# A minibinder for 6-carboxy-5,6,7,8-tetrahydropterin synthase

The target is 6-carboxy-5,6,7,8-tetrahydropterin synthase.

Target sequence: MLTITRKLEFDAGHRIPDHHSQCRNLHGHRYVLHITLEGDPHKKDGDSSNGMILDFSEVKRLAETHLVSHWDHAFLVYENDMPVRQFLDSLPNHKTVVLDRVPTAENLAQIAFDTLKDVYEGFYGNKLVLKSIRIYETPNCWAEVTADSVDVR

Starting binder: GPSYFSNPERIDFLLDLLMRQYENDPNNPMIRAALRAALRARNGDSGNAEQLARSMAALLDFFISFAAARRRGDPFGDDDDDDDRRYRFFFQ

The two are predicted to dock like this:
């Protein structure tokens, strides 16, 4: 079972509403995203992708286009966090992403997985499986979503 | 818009938020400036609402951008924390 991983980074602000710790405050992270894809290397002499599951630049391009560019330099806010939404709406020229769930590392990893699964498998079919998404909030702290690996066929 | 920053209920929300952030980083000049602007806006001076808006916008941008810079070069940025999901506030 062969996999490749591509790392991307983005900067975003968030808060966890109703948390009794410092996480309830507005703050930001340099998020690190690991995208792990499973597949068989392409076998076609003369093809520029020969020997690759997918070109790493293509892994990056799709992730940037469909996810990372939307989150980068944005404030990620839960749709029901009305005090923060009203505050953000009052400021001009701020990038805000409204999410249907609290912007925890777990929920961001799940959203990224669901979004990117549709993207990669939509473009490359059953030849490419999104195996996992890992999102780091700090070098020591990450959340990870993994696919069921039994469907690689 | 500017009407948000002259509404007492909205200013009180910002004051509560800023006081918590101040407690965690009392030497941050941007938090202190925003807190002072919020107190002045709460006292009803019409010029202070626009200053509060600018202070809050600057603070928000700073939190997003500084997280990246702090993590790359801050000697205090790596600390073992039993709550692995906590984010450290910036500024000493």
């Amino acid at each position: 079972m062969l996999t490749i991983t591509r790392k991307l980074e983005f900067d975003a602000g968030h808060r966890i509403p109703d948390h009794h710790s410092q996480c309830r405050n507005l703050h930001g992270h340099r998020y690190v995203l690991h995208i792990t894809l499973e597949g068989d290397p392409h076998k076609k002499d003369g093809d520029s992708s020969n020997g690759m599951i997918l070109d790493f630049s293509e892994v990056k391009r799709l992730a940037e286009t469909h996810l990372v560019s939307h989150w980068d330099h944005a404030f990620l806010v839960y749709e029901n966090d009305m005090p923060v939404r009203q505050f953000l709406d009052s400021l001009p020229n701020h990038k805000t992403v409204v999410l249907d769930r609290v912007p925890t590392a777990e929920n961001l990893a799940q959203i990224a997985f669901d979004t990117l699964k549709d993207v990669y498998e939509g473009f490359y079919g059953n030849k490419l499986v999104l195996k996992s998404i890992r999102i780091y909030e700090t070098p020591n702290c990450w959340a990870e979503v993994t696919a069921d690996s039994v469907d690689v066929r | 818009g500017p009407s948000y920053f002259s509404n007492p209920e909205r200013i009180d929300f910002l004051l509560d938020l800023l006081m918590r952030q101040y407690e965690n980083d009392p030497n941050n000049p941007m938090i202190r400036a925003a807190l002072r602007a919020a107190l002045r806006a709460r006292n009803g001076d019409s010029g202070n609402a626009e200053q509060l808006a600018r202070s809050m916008a600057a603070l928000l941008d700073f939190f997003i951008s500084f997280a990246a810079a702090r993590r790359r070069g801050d000697p205090f940025g790596d600390d073992d924390d039993d709550d692995d999901r906590r984010y450290r506030f910036f500024f000493q």

All structures and binding effects here are computed predictions, not measurements.

## The binder's loops

With the binder change F90Y, predicted binding stays level with the template, meaning the best design so far, here the starting binder. Neither ring makes steady contact with the target, so the added hydroxyl has no evident partner. The change is not kept.

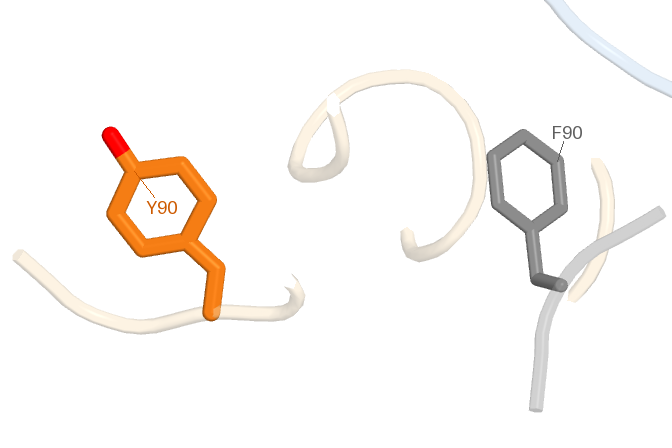
F90Y, with the old binder overlaid on the new pose, the old side chain gray, the new one orange, and no target residue (blue in the close-ups) near enough to draw. In every panel, a dashed line is a polar contact in that particular model; the description keeps to bonds found in a majority of the models.

Between the template and the D79H mutant, the prediction favors neither. The aspartate only grazes target N140, and the histidine has no steady contact. The pose shifts and binder I64 leaves target A12, at no apparent cost. D79 stays.

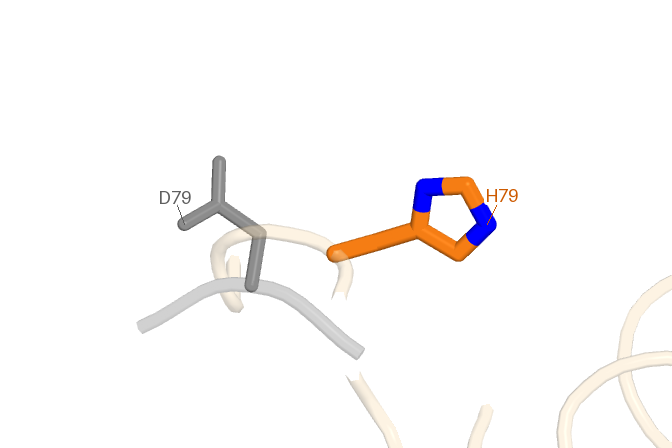
D79H, with the old binder overlaid on the new pose and no target residue within drawing range.

## The target helix around F87 and S90

The G1L, F5T, Y87S mutant is predicted to bind worse and is set aside. In binder helix 1, F5 lies against target F87, S90 and L91, and the small threonine gives up that whole patch. The new L1 reaches target S90, while binder position 87 has no steady contact either way. Losing the F5 ring is the likeliest cause, though it is not tested alone.

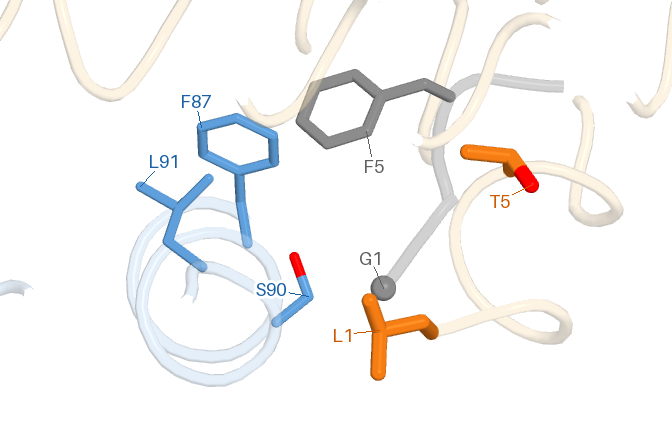
F5T and G1L beside target F87, S90 and L91.

Given R10M, F13W and D78F, computed binding holds steady, and so the template stands. In binder helix 2, tryptophan extends the contact of position 13 from target P83 to V84 and F87, but methionine loses the hydrogen bond R10 makes to target Q86. Loop position 78 stays clear of the target. A gain and a loss may be cancelling.

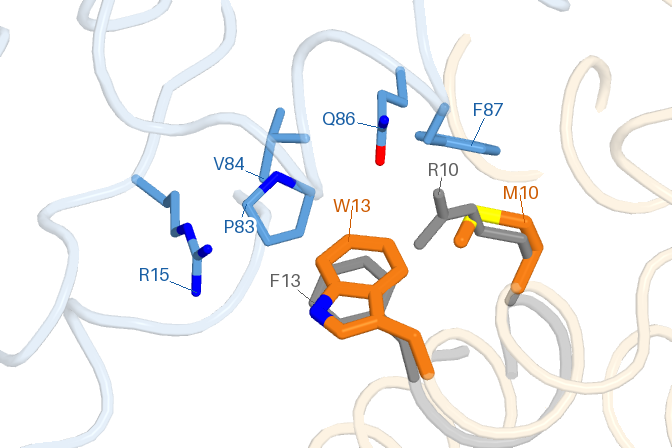
F13W and R10M with target R15, P83, V84, Q86 and F87.

Of the template and the A53Q mutant, the mutant is the better predicted binder, and it becomes the template. The alanine, in binder helix 4, only brushes target L91. Glutamine is long enough to hydrogen-bond to the backbone of target S90, probably through a carbonyl left available at the end of that helix. The new bond plausibly explains the gain, although the pose also moves and binder I64 loses target D11.

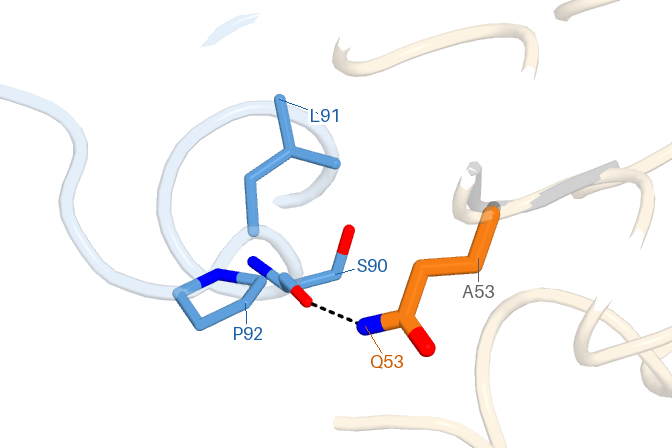
A53Q next to target S90, L91 and P92.

## Binder helix 4 and its neighbors

The A67E mutant is expected to bind about as well as the template and is not adopted. In this pose, neither alanine nor glutamate at this helix 4 position touches the target consistently, so the added charge seems to have nothing to act on.

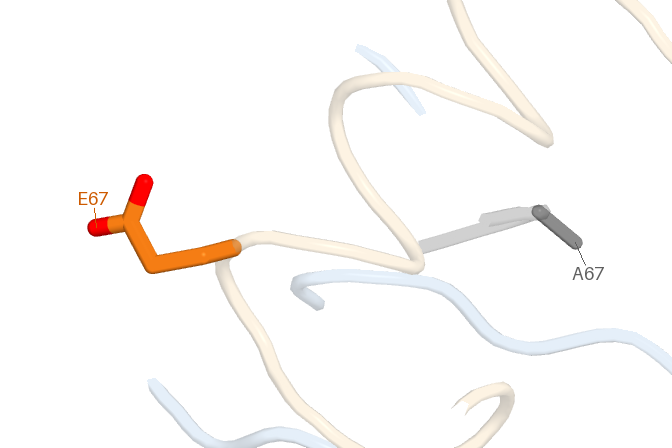
A67E, with the old binder overlaid on the new pose and no target residue close enough to show.

Modelled binding drops with I64Y, so isoleucine stays. Both side chains rest on target H73, and tyrosine also reaches target G13. However, the pose shifts, and in helix 2, binder Q21 loses its contact with target N25 while binder N24 loses its hydrogen bond and packing with target Q22. The larger ring may pry the binder out of position, which new contacts from binder L60 and R71 do not appear to repay.

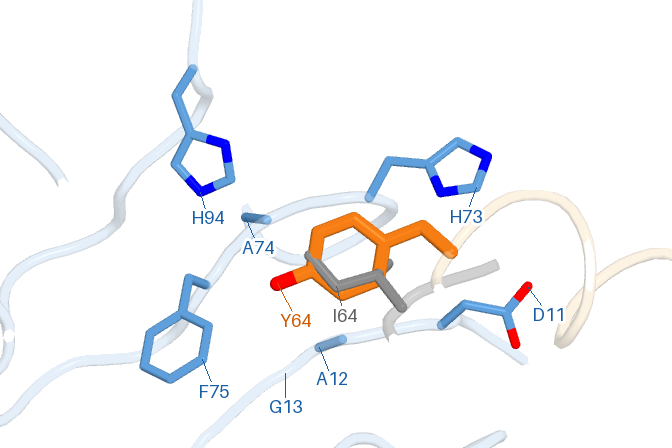
I64Y among target D11, A12, G13, H73, A74, F75 and H94.

Against the Q53F, D78I, D83Y mutant, the template is by far the better predicted binder and is retained. The mutant yields no reliable pose, so its contacts cannot be read. A phenylalanine side chain cannot reproduce the Q53 hydrogen bond to target S90, which makes it a suspect. Binder D78 and D83 have no steady target contacts, but replacing them with hydrophobic residues could affect the binder itself.

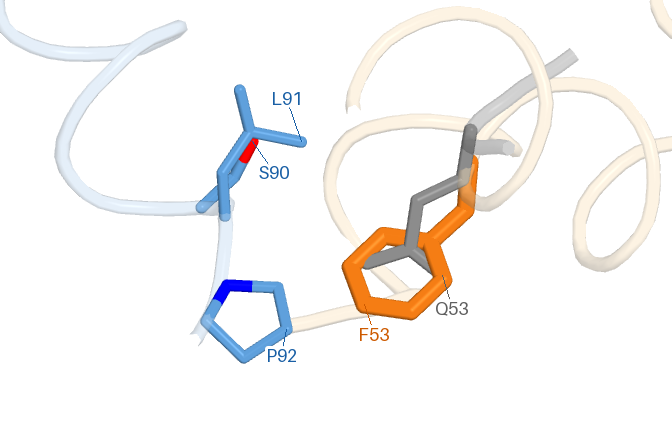
Q53F with target S90, L91 and P92.

The R20S, F63L, A67E mutant binds better in the prediction, and all three changes enter the template. In helix 2, R20 sits near target R24, positive charge against positive charge. Serine removes that pairing and hydrogen-bonds to target N25. L63 settles against target L26, which the phenylalanine only skims, and E67 lightly touches target H27 and G28. Since A67E alone makes no difference, the gain presumably needs R20S, F63L or both.

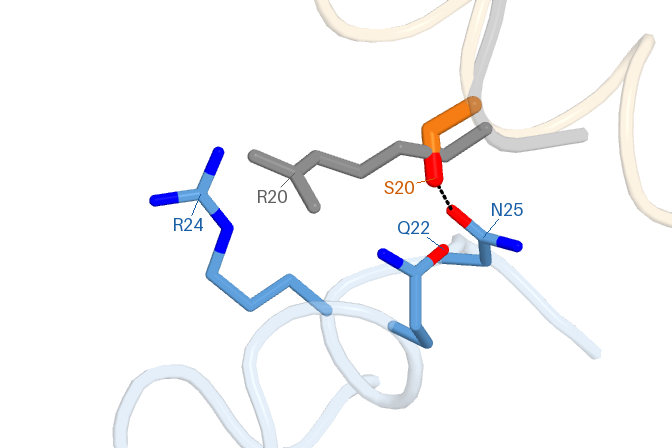
R20S facing target Q22, R24 and N25.

## From target F87 to the R30 strand

With Y4K, R71M and R72K, predicted binding falls steeply, and the changes are dropped. The Y4 ring in helix 1 covers target Q86, F87 and S90, whereas lysine just reaches S90. In helix 4, methionine loses the R71 hydrogen bond to target H29. K72 no longer sits by target R30, ending both a like-charge pairing and a packing contact. Stripping contacts from both ends of the interface probably does the damage, but the shares are unknown.

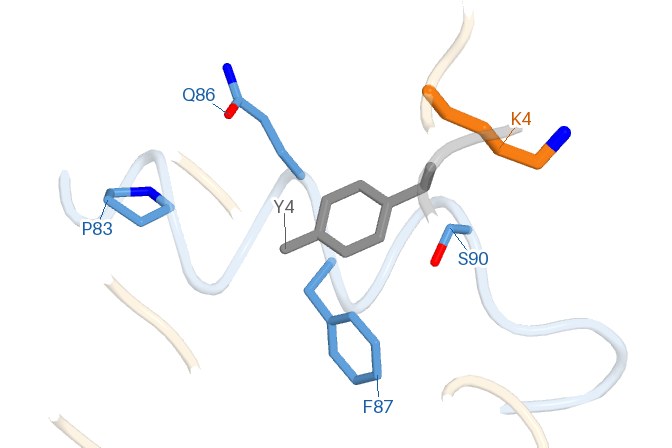
Y4K against target P83, Q86, F87 and S90.

Neither the template nor the A58G mutant comes out ahead in the computation. This helix 4 position has no steady target contact with either residue. Binder S20 gains a backbone hydrogen bond to target N25 without visible benefit, and A58 remains.

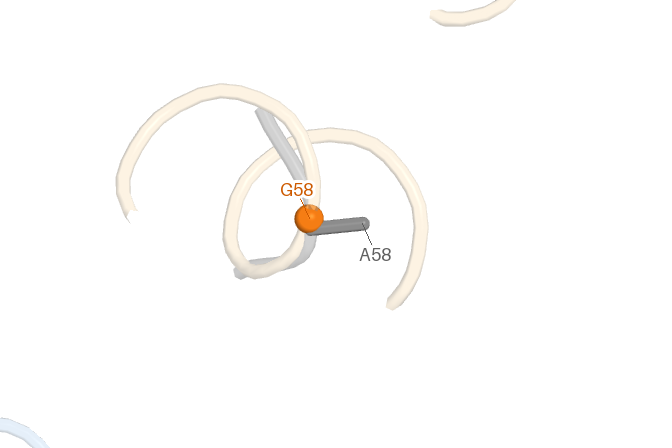
A58G, with no target residue near enough to draw.

The I64L, E67Q, R72M mutant is modelled to bind worse and is not carried forward. Leucine keeps target A12 and F75 but trades H73 for A74. Q67 loses the light contact with target H27 and G28, and M72 escapes the repulsion of target R30 but also stops packing against it. Any of these could contribute, so the result does not single out leucine.

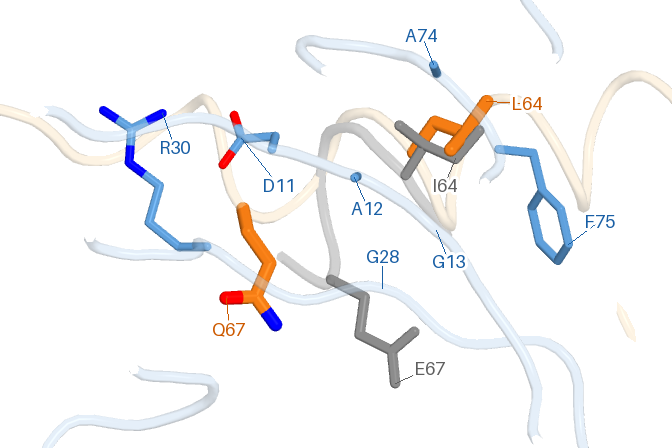
I64L and E67Q with target D11, A12, G13, G28, R30, A74 and F75.

Given F5Y and R72Q, predicted binding rises, and this mutant becomes the template. Tyrosine keeps a ring against target S90 and adds a hydrogen bond to it, while giving up target F87 and L91. Glutamine still lies against target R30 but brings no positive charge, combining contact and neutrality as neither K72 nor M72 does. Both changes make chemical sense, and neither is isolated.

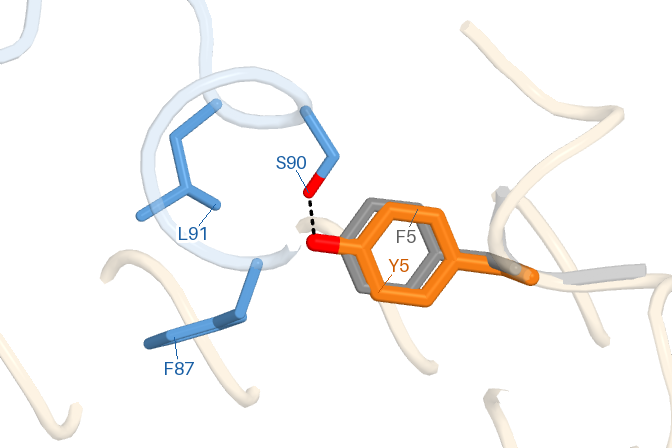
F5Y beside target F87, S90 and L91.

## Around target Q86, H73 and L91

Of the template and the R10L mutant, the template is the much stronger predicted binder, so R10 stays. By now the arginine only grazes target Q86, as does the leucine. The pose shifts, binder E67 loses a hydrogen bond to the backbone of target G28, and binder Y4, F13 and L60 gain contacts. These differences do not explain so large a drop, especially as R10M is tolerated in an earlier combination.

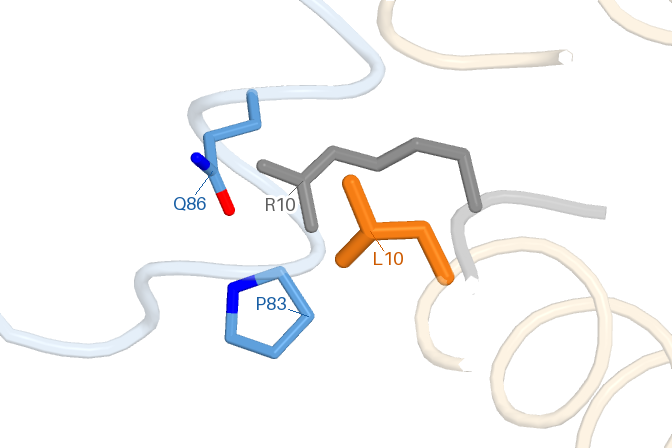
R10L near target P83 and Q86.

The Y4S, I64H mutant is expected to bind far worse and is discarded. No dependable pose emerges. Serine removes the ring that covers target Q86, F87 and S90, and histidine puts a polar ring where isoleucine fits against target A12, H73 and F75. Either could be responsible, as each position also features in other weakened mutants.

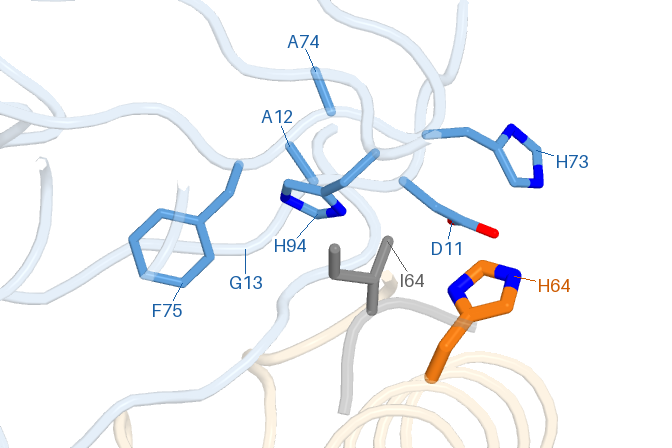
I64H, with the mutant overlaid on the earlier pose among target D11, A12, G13, H73, A74, F75 and H94.

Computed binding stays level with A57K, which is not kept. The helix 4 alanine scarcely meets target L91, whereas lysine lies along it and hydrogen-bonds to the backbone of target N93. Meanwhile the pose shifts and binder S20 loses its backbone hydrogen bond to target N25, perhaps offsetting the new contacts.

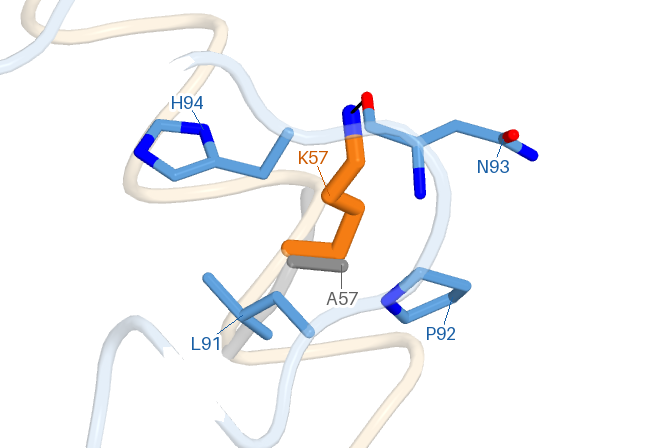
A57K with target L91, P92, N93 and H94.

## What the target wants

The best design overall carries F5Y, R20S, A53Q, F63L, A67E and R72Q. It is predicted to bind far better than the start, with a confidently modelled interface.

Final binder: GPSYYSNPERIDFLLDLLMSQYENDPNNPMIRAALRAALRARNGDSGNAEQLQRSMAALLDFLISFEAARRQGDPFGDDDDDDDRRYRFFFQ

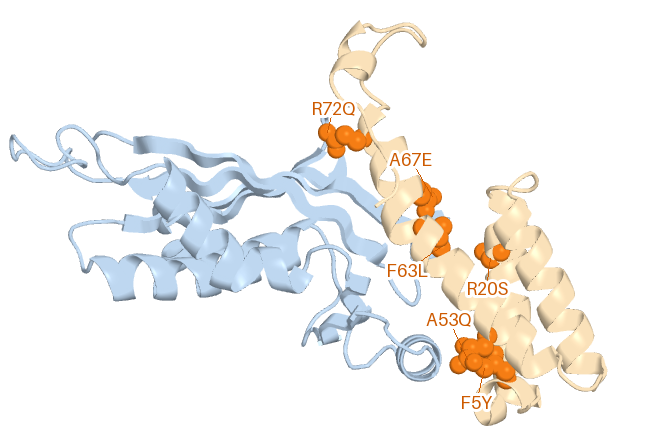
The final complex, with the target pale blue, the binder pale orange and side chains that differ from the start as orange spheres.

At the target's F87 and S90, the predictions favor aromatic rings at binder positions 4 and 5, with binder L14 and M56 also covering F87. Target S90 takes hydrogen bonds from binder Y5 and, through its backbone, from Q53, the only improvement traced to a single change.

In the middle, they favor aliphatic side chains: binder L17 and L63 on target L26, L60 on target F75 and H94, and I64 on target A12, H73 and F75.

Near the target's arginines, they favor neutral polar or acidic partners. Binder S20 hydrogen-bonds to target R24 and N25, D16 forms a salt bridge with R24, and Q72 rests on target R30. Binder Q21, N24 and E67 add hydrogen bonds to target L26, Q22 and G28, respectively.

The predictions argue against tyrosine at binder position 64 and leucine at 10. Less directly, they discourage removing the rings at 4 and 5, replacing Q53, or placing positive charge opposite target R24 and R30. Single changes at positions with little or no target contact mostly leave predicted binding level, but R10L shows that a lightly touching residue can still matter.